# Fitting a nanobody to a MIP18 family-like domain

The starting design is a 118-residue nanobody, modelled with its CDRs and part of its framework against a MIP18 family-like domain-containing protein. All structures and binding outcomes here come from computation, not measurement.

Target sequence: MSPTKEQILEALKQVYDPEIPVDIVNLGLICDVAVQAGEVHVRMTMTSPGCPVGDFLAREVERAIMKLPGVETVSVELVWNPPWTPDRMSADAKQQLRW

Starting nanobody: EVQLVESGGGLVQPGGSLRLSCAASGFTDSNSTMSWVRQAPGKGLEWIGRITDGGNTLYNPSLQSLVTISRDNSKNTLYLQMNSLRAEDTATYYCARLVIHPILEHYWGQGTTVTVSS

Backbone model:
């Protein structure tokens, strides 16, 4: 009954950066997803260190994953190493930003 | 030379209101999403919200009932209206502008200080 990593990532495509008009998966913000039974842990970065939207986004990620069947707890950890670079964006994200 | 200059801070009594301004100059990019962020003494940065070039706003849910963000594109000025201020709203308030090209980068003002005290 636990969700797969793929199901979690698909749900996270519905979460958008509030300032960059790209979802957080295509923007390359998701570093790791770990699932054990009903416990989900996400490691996430931001486009710049100490970005103040990070706490807002962490809460949005938690909400999106909590909607999935079989999820009991969600933790989101903001990480800064390795630092985000534009190469982490998908081809679609680069096209959307006219990169 | 790009510049963001906040103004309008000061001392205000609990329950009072204040409007902060941020004048932007020197920016040539087409993306003009602008944000307000605050930092209470001894605390981390807290995102307040942002407004797009078209005027669409998004707020931190914890602050949504207390603040209104607006902009005047003809003056390149961003505003933050705050109402029903409380002591915990004492902070330095910064405006920020995101530049997408060539590298995603936020530009920050020096901040303006709001003190809420009896």

Residues are numbered sequentially along each chain, without an antibody numbering scheme. The target's Glu19, on a loop, accepts hydrogen bonds from the binder's Ser35 and His106. Nearby, binder Arg50 bonds to the backbone of target Pro18, and binder Leu98 rests against target Glu19 and Ile20.

On one side, framework residues Val37, Trp47 and Trp108 cover the target's Pro52. On the other, CDR3 residues Ile100, His101 and Leu104 meet the target's C-terminal Trp99. Each mutant is built on the running best and compared with it, and only an improvement is carried forward.

## The target's Glu19 loop and its flanks

The first mutant changes Ser35 to Arg in CDR1 and Arg50 to Leu in CDR2, and computed binding goes down sharply. Both original side chains hydrogen-bond to the target loop, and the mutant has no reliable docked position. Arginine might seem a natural partner for target Glu19, but it is far larger than serine. Crowding, the loss of Arg50, or both could be responsible.

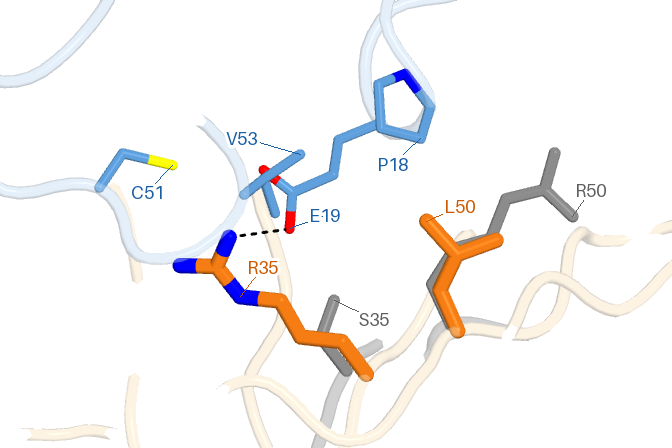
Ser35 to Arg and Arg50 to Leu, with old side chains in gray, new ones in orange, and target Pro18, Glu19, Cys51 and Val53 in blue. These views use one predicted model apiece and draw its polar contacts as dashes; only those that persist from model to model count as bonds in the text.

Thr33 to Val in CDR1, with His101 to Pro in CDR3, is predicted to be neutral. Valine settles against target Glu19, which threonine only grazes. Proline stays on target Trp99 but gives up histidine's bonds to the backbone of target Leu97 and Arg98. Either those bonds matter little or the edits offset each other, and the starting design stands.

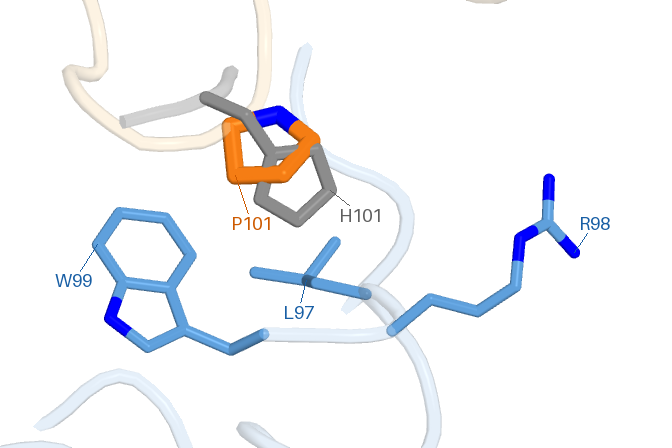
His101 to Pro beside target Leu97, Arg98 and Trp99.

Leu98 to Lys, in CDR3, is predicted to strengthen binding, and this mutant becomes the running best. Lysine's hydrocarbon stem preserves the packing against target Glu19 and Ile20, while its charged tip adds a salt bridge to Glu19, the likely source of the gain. The surrounding hydrogen bonds also rearrange: binder Trp47 now bonds to Glu19 and binder Asn31 to its backbone, while binder His106 trades Glu19 for target Ser48.

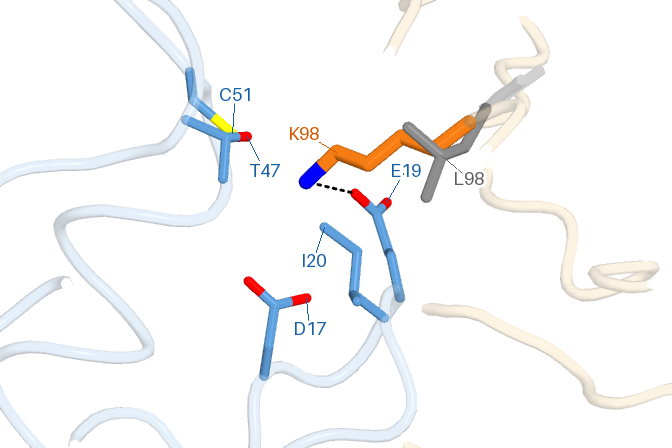
Leu98 to Lys among target Asp17, Glu19, Ile20, Thr47 and Cys51.

With Arg50 to Ile alone, computed binding falls steeply, and the nanobody can no longer be placed with confidence. Arginine lies against target Pro18 and donates a hydrogen bond to its backbone. Isoleucine is shorter and has no side-chain donor, which suggests that this reach to the backbone helps anchor the complex.

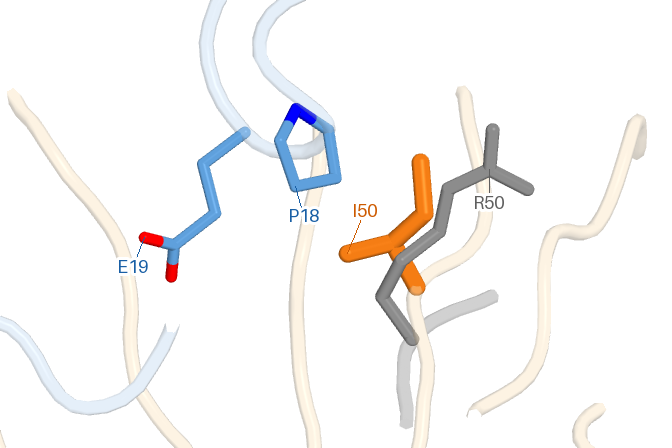
Arg50 to Ile near target Pro18 and Glu19.

Pairing Arg50 to Phe with His106 to Leu in CDR3 is predicted to be very damaging. No convincing complex emerges. Neither new side chain can supply the hydrogen bonds that arginine makes to target Pro18 and histidine to target Thr47 and Ser48. Given the previous mutant, losing Arg50 may be explanation enough.

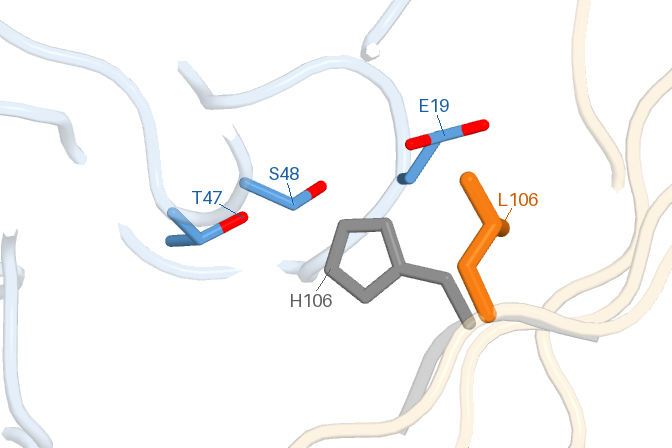
His106 to Leu with target Glu19, Thr47 and Ser48.

The mutant carrying Ser35 to Asn is inferior by the score. Asparagine keeps the hydrogen bond to target Glu19 and adds packing, and binder Lys98 gains a bond to target Thr47. However, binder Trp47 loses its bond to Glu19. A modestly larger side chain seems enough to disturb the arrangement around the glutamate.

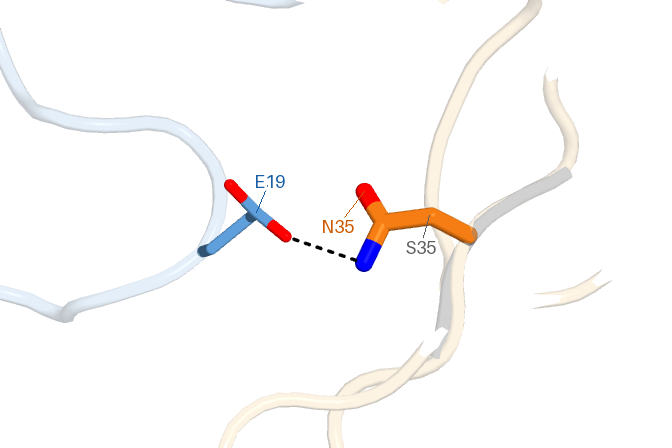
Ser35 to Asn next to target Glu19.

Leu58 to Phe in CDR2, together with Ile100 to Val in CDR3, is predicted to weaken binding greatly. In the running best, Leu58 touches target Phe56, and Ile100 sits against target Leu97 and Trp99. Both edits preserve hydrophobic character but alter size. Without a dependable model of the mutant complex, the contacts cannot show which is at fault.

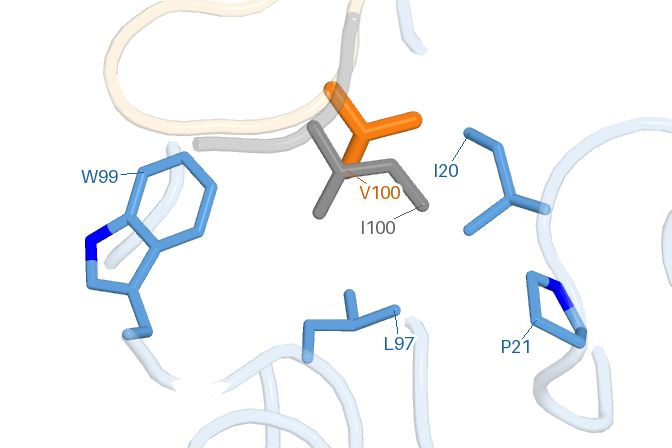
Ile100 to Val amid target Ile20, Pro21, Leu97 and Trp99.

Changing Thr33 to His and Lys98 to Tyr lowers computed binding. Histidine leans on target Glu19, while tyrosine retains lysine's packing and hydrogen-bonds to target Thr47 and Ser48. The salt bridge disappears, along with the bonds from binder Trp47 to Glu19 and binder His106 to Ser48. Losing the positive charge is a plausible cause, although His33 may contribute.

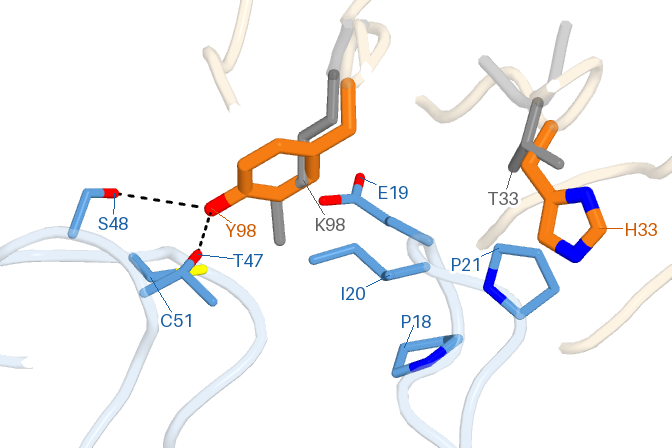
Lys98 to Tyr and Thr33 to His, with target Pro18 through Pro21, Thr47, Ser48 and Cys51.

## CDR3, the target's C-terminus and the Phe56 patch

Thr33 to Arg, combined with Ile103 to Phe in CDR3, is predicted to be tolerated, with no real gain. Arginine lies along target Glu19 and Pro21 without forming a salt bridge, so proximity alone does not pair the charges. Phenylalanine, like isoleucine, only brushes target Trp99. Neither edit is kept.

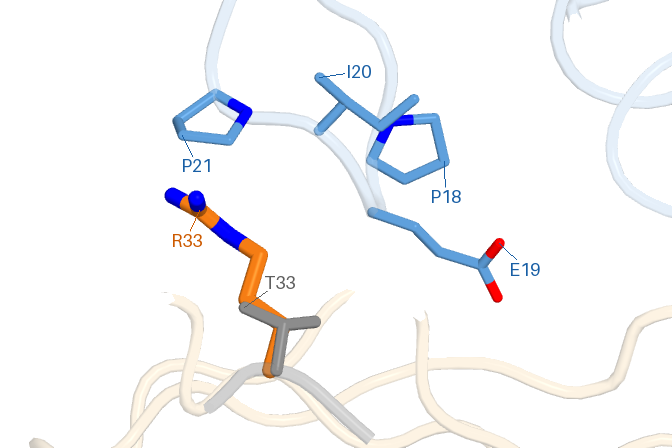
Thr33 to Arg alongside target Pro18, Glu19, Ile20 and Pro21.

His101 to Leu with Ile103 to Lys is superior by the score, and both edits join the running best. Leucine gives up a hydrogen bond to the backbone of target Arg98 but packs against both Arg98 and Trp99, whose long stem and aromatic ring offer nonpolar surface. Lys103 hardly reaches the target. Elsewhere, binder Leu58 regains contact with target Pro18, and binder His106 loses its bond to target Ser48. The contacts point toward Leu101, but neither edit is tested alone.

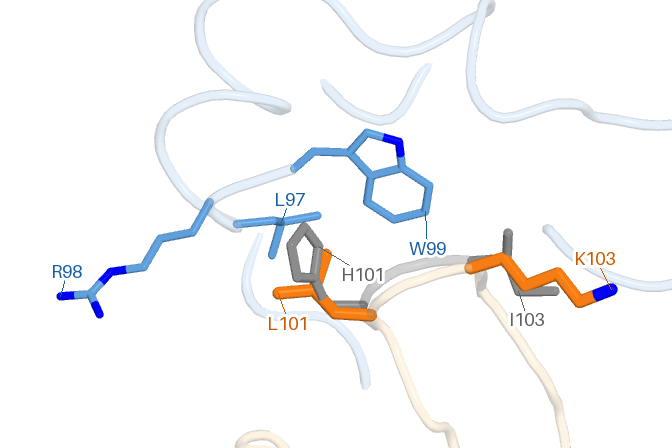
His101 to Leu and Ile103 to Lys by target Leu97, Arg98 and Trp99.

Thr33 to Val plus His106 to Leu is predicted to be strongly deleterious. Valine again meets target Glu19, but leucine leaves target Thr47 and only skims Ser48. The whole nanobody shifts, and its Leu58 and Lys98 lose their packing on target Phe56 and Glu19, respectively. Since Val33 appeared in a neutral mutant earlier, suspicion falls on placing leucine in the polar surroundings of position 106.

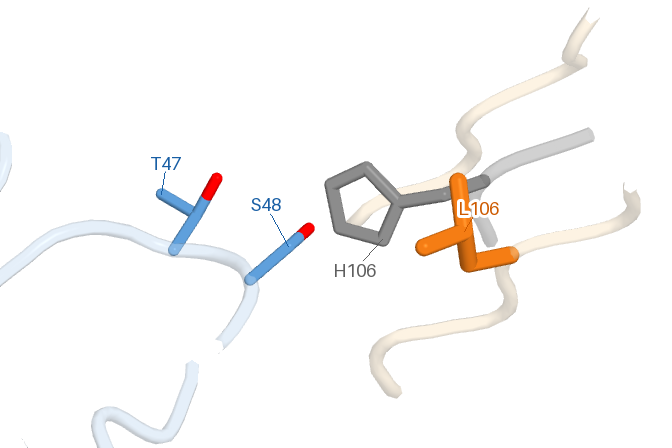
His106 to Leu near target Thr47 and Ser48.

Computed binding goes down with Leu58 to Gln and Leu101 to Phe. Glutamine keeps target Phe56 but loses Pro18, and phenylalanine keeps target Trp99 but loses Arg98. Each leucine spans neighbouring target surfaces that its replacement only partly covers, so either edit could account for the decline.

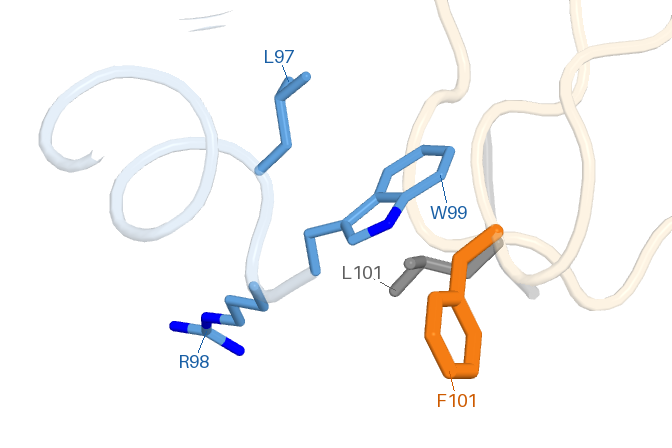
Leu101 to Phe with target Leu97, Arg98 and Trp99.

A mutant with Leu104 to Phe and His106 to Leu, both in CDR3, is far inferior by the score. Leu104 normally nestles among target Ile20, Thr47 and Trp84, with His106 against target Thr47 and Ser48. The mutant yields no trustworthy placement to inspect. Leu106 again accompanies a large loss, so this says little about phenylalanine itself.

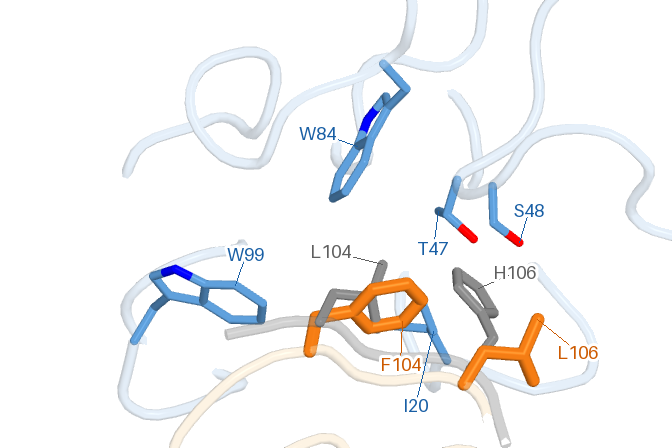
Leu104 to Phe and His106 to Leu among target Ile20, Thr47, Ser48, Trp84 and Trp99.

On its own, Leu58 to Trp is predicted to weaken binding severely. Tryptophan keeps target Pro18 and Phe56 and even extends to Glu60. As with Asn35, though, binder Trp47 loses its bond to target Glu19 while binder Lys98 gains one to target Thr47. The bulky ring may unsettle that network, although the contacts do not fully explain so large a drop.

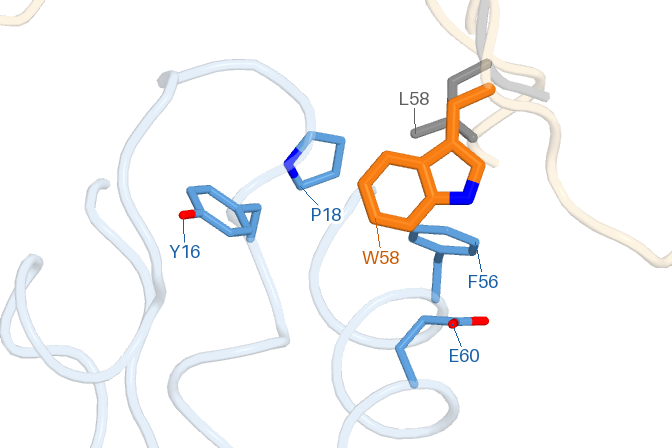
Leu58 to Trp beside target Tyr16, Pro18, Phe56 and Glu60.

Leu101 to Asp and Pro102 to Phe, neighbours in CDR3, send computed binding far down. Aspartate makes no lasting contact, despite the positive charge of target Arg98 nearby, and phenylalanine remains at the fringe of target Trp99. Binder Ile100 also comes away from target Leu97 and Trp99. Removing a hydrophobic side chain and a rigid proline together may loosen this part of the loop.

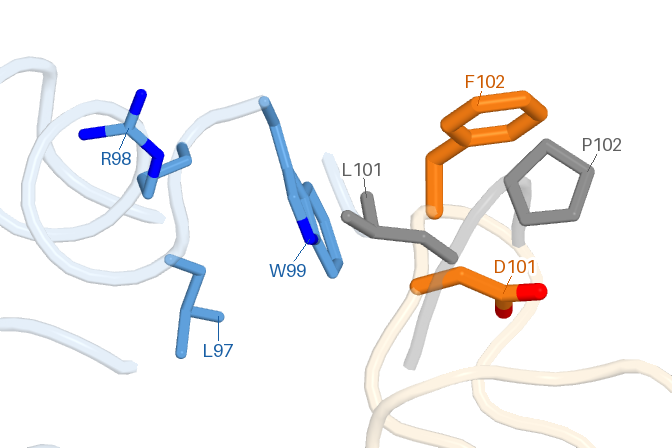
Leu101 to Asp and Pro102 to Phe near target Leu97, Arg98 and Trp99.

Ser35 to Arg with Leu101 to Met is predicted to be highly damaging, and the binding orientation becomes uncertain. Methionine is a chemically mild substitute for the leucine on target Arg98 and Trp99. Arginine is the likelier problem, because it replaces a small partner of target Glu19 and also appears in the first mutant.

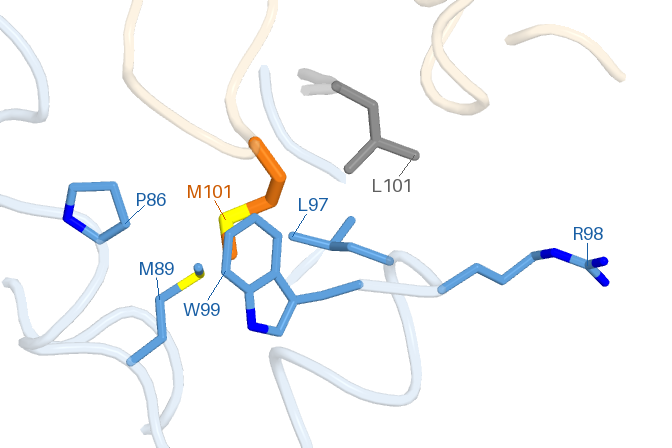
Leu101 to Met with target Pro86, Met89, Leu97, Arg98 and Trp99.

## Between the target's Glu19 and Thr47 loops

Leu104 to Trp and His106 to Asn leave computed binding about level, so neither is carried forward. Tryptophan retains leucine's contacts and spreads onto target Pro86, Met89, Leu97 and Trp99. Asparagine withdraws from target Thr47 and scarcely meets Ser48. There appears to be room for a large ring at 104, though any benefit may be cancelled at 106.

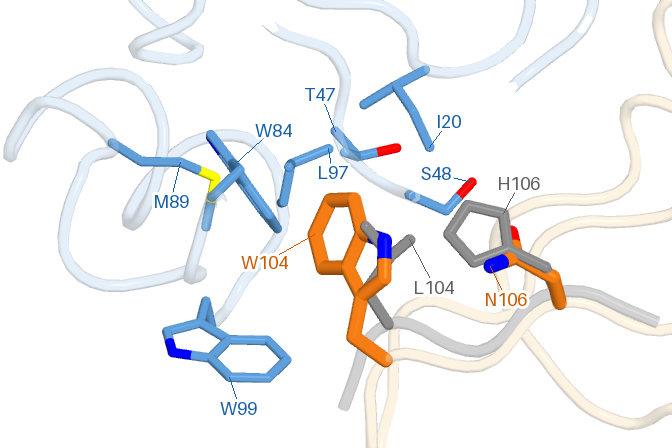
Leu104 to Trp and His106 to Asn amid target Ile20, Thr47, Ser48, Trp84, Met89, Leu97 and Trp99.

Together, Thr33 to His and Leu58 to Val are predicted to be markedly deleterious. Histidine touches target Pro21, while the shorter valine holds target Phe56 but loses Pro18. Binder Asn31 and Trp47 both lose their hydrogen bonds to target Glu19. New CDR3 contacts with target Ile20, Thr47 and Leu97 apparently cannot compensate.

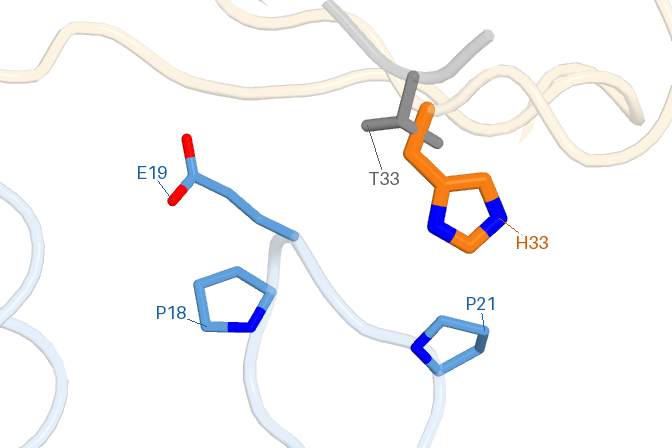
Thr33 to His next to target Pro18, Glu19 and Pro21.

Thr33 to Val with His106 to Arg is predicted to be advantageous, and the mutant becomes the running best. Valine packs against target Glu19. Arginine leaves target Thr47 and Ser48 to form a salt bridge with Glu19 and lie against Pro52. Binder Lys98 gives up its own salt bridge but keeps its packing, and binder Asn31 loses its backbone bond. On the same parent, Val33 fares far worse with Leu106, so arginine is clearly the preferred residue of the two, while valine's own contribution is unresolved.

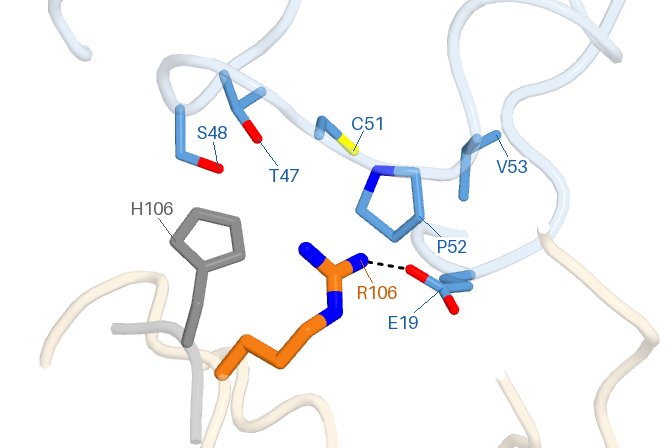
His106 to Arg among target Glu19, Thr47, Ser48, Cys51, Pro52 and Val53.

## The interface as a whole

The best design overall carries Thr33 to Val, Leu98 to Lys, His101 to Leu, Ile103 to Lys and His106 to Arg. It is far superior to the start by the score, and its interface is predicted with confidence.

Final nanobody: EVQLVESGGGLVQPGGSLRLSCAASGFTDSNSVMSWVRQAPGKGLEWIGRITDGGNTLYNPSLQSLVTISRDNSKNTLYLQMNSLRAEDTATYYCARKVILPKLERYWGQGTTVTVSS

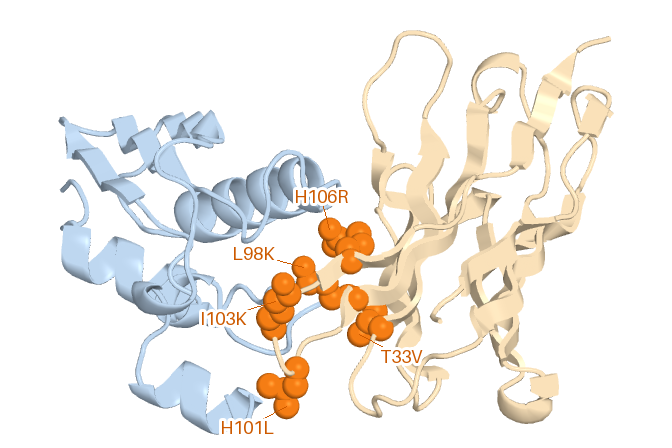
The final complex, with the target in pale blue, the binder in pale orange, and side chains that differ from the start as orange spheres.

Above all, the predictions favor a closely fitted set of partners for the target's Glu19 loop. On the binder, that means a small hydrogen-bonding serine at 35, arginine at 50 to reach the backbone of target Pro18, and long, positively charged side chains at 98 and 106. Binder Trp47's hydrogen bond to Glu19 looks worth protecting, since computed binding falls whenever it is lost.

Around this polar centre, they favor hydrophobic packing. Framework Val37, Leu45, Trp47 and Trp108 cover target Pro52, though none is tested by an edit. Leucine suits binder position 58, and binder Ile100, Leu101 and Leu104 hold the target's C-terminus. Positions 33 and 103 appear more permissive, although both mutants with His33 lose ground.

The predictions argue against enlarging Ser35, swapping Arg50 for a hydrophobic residue, or putting tryptophan at 58. Less directly, through paired edits, they also disfavor leucine at 106 and aspartate at 101. Extra contact seems to be a poor trade when it disturbs the network around the target's Glu19.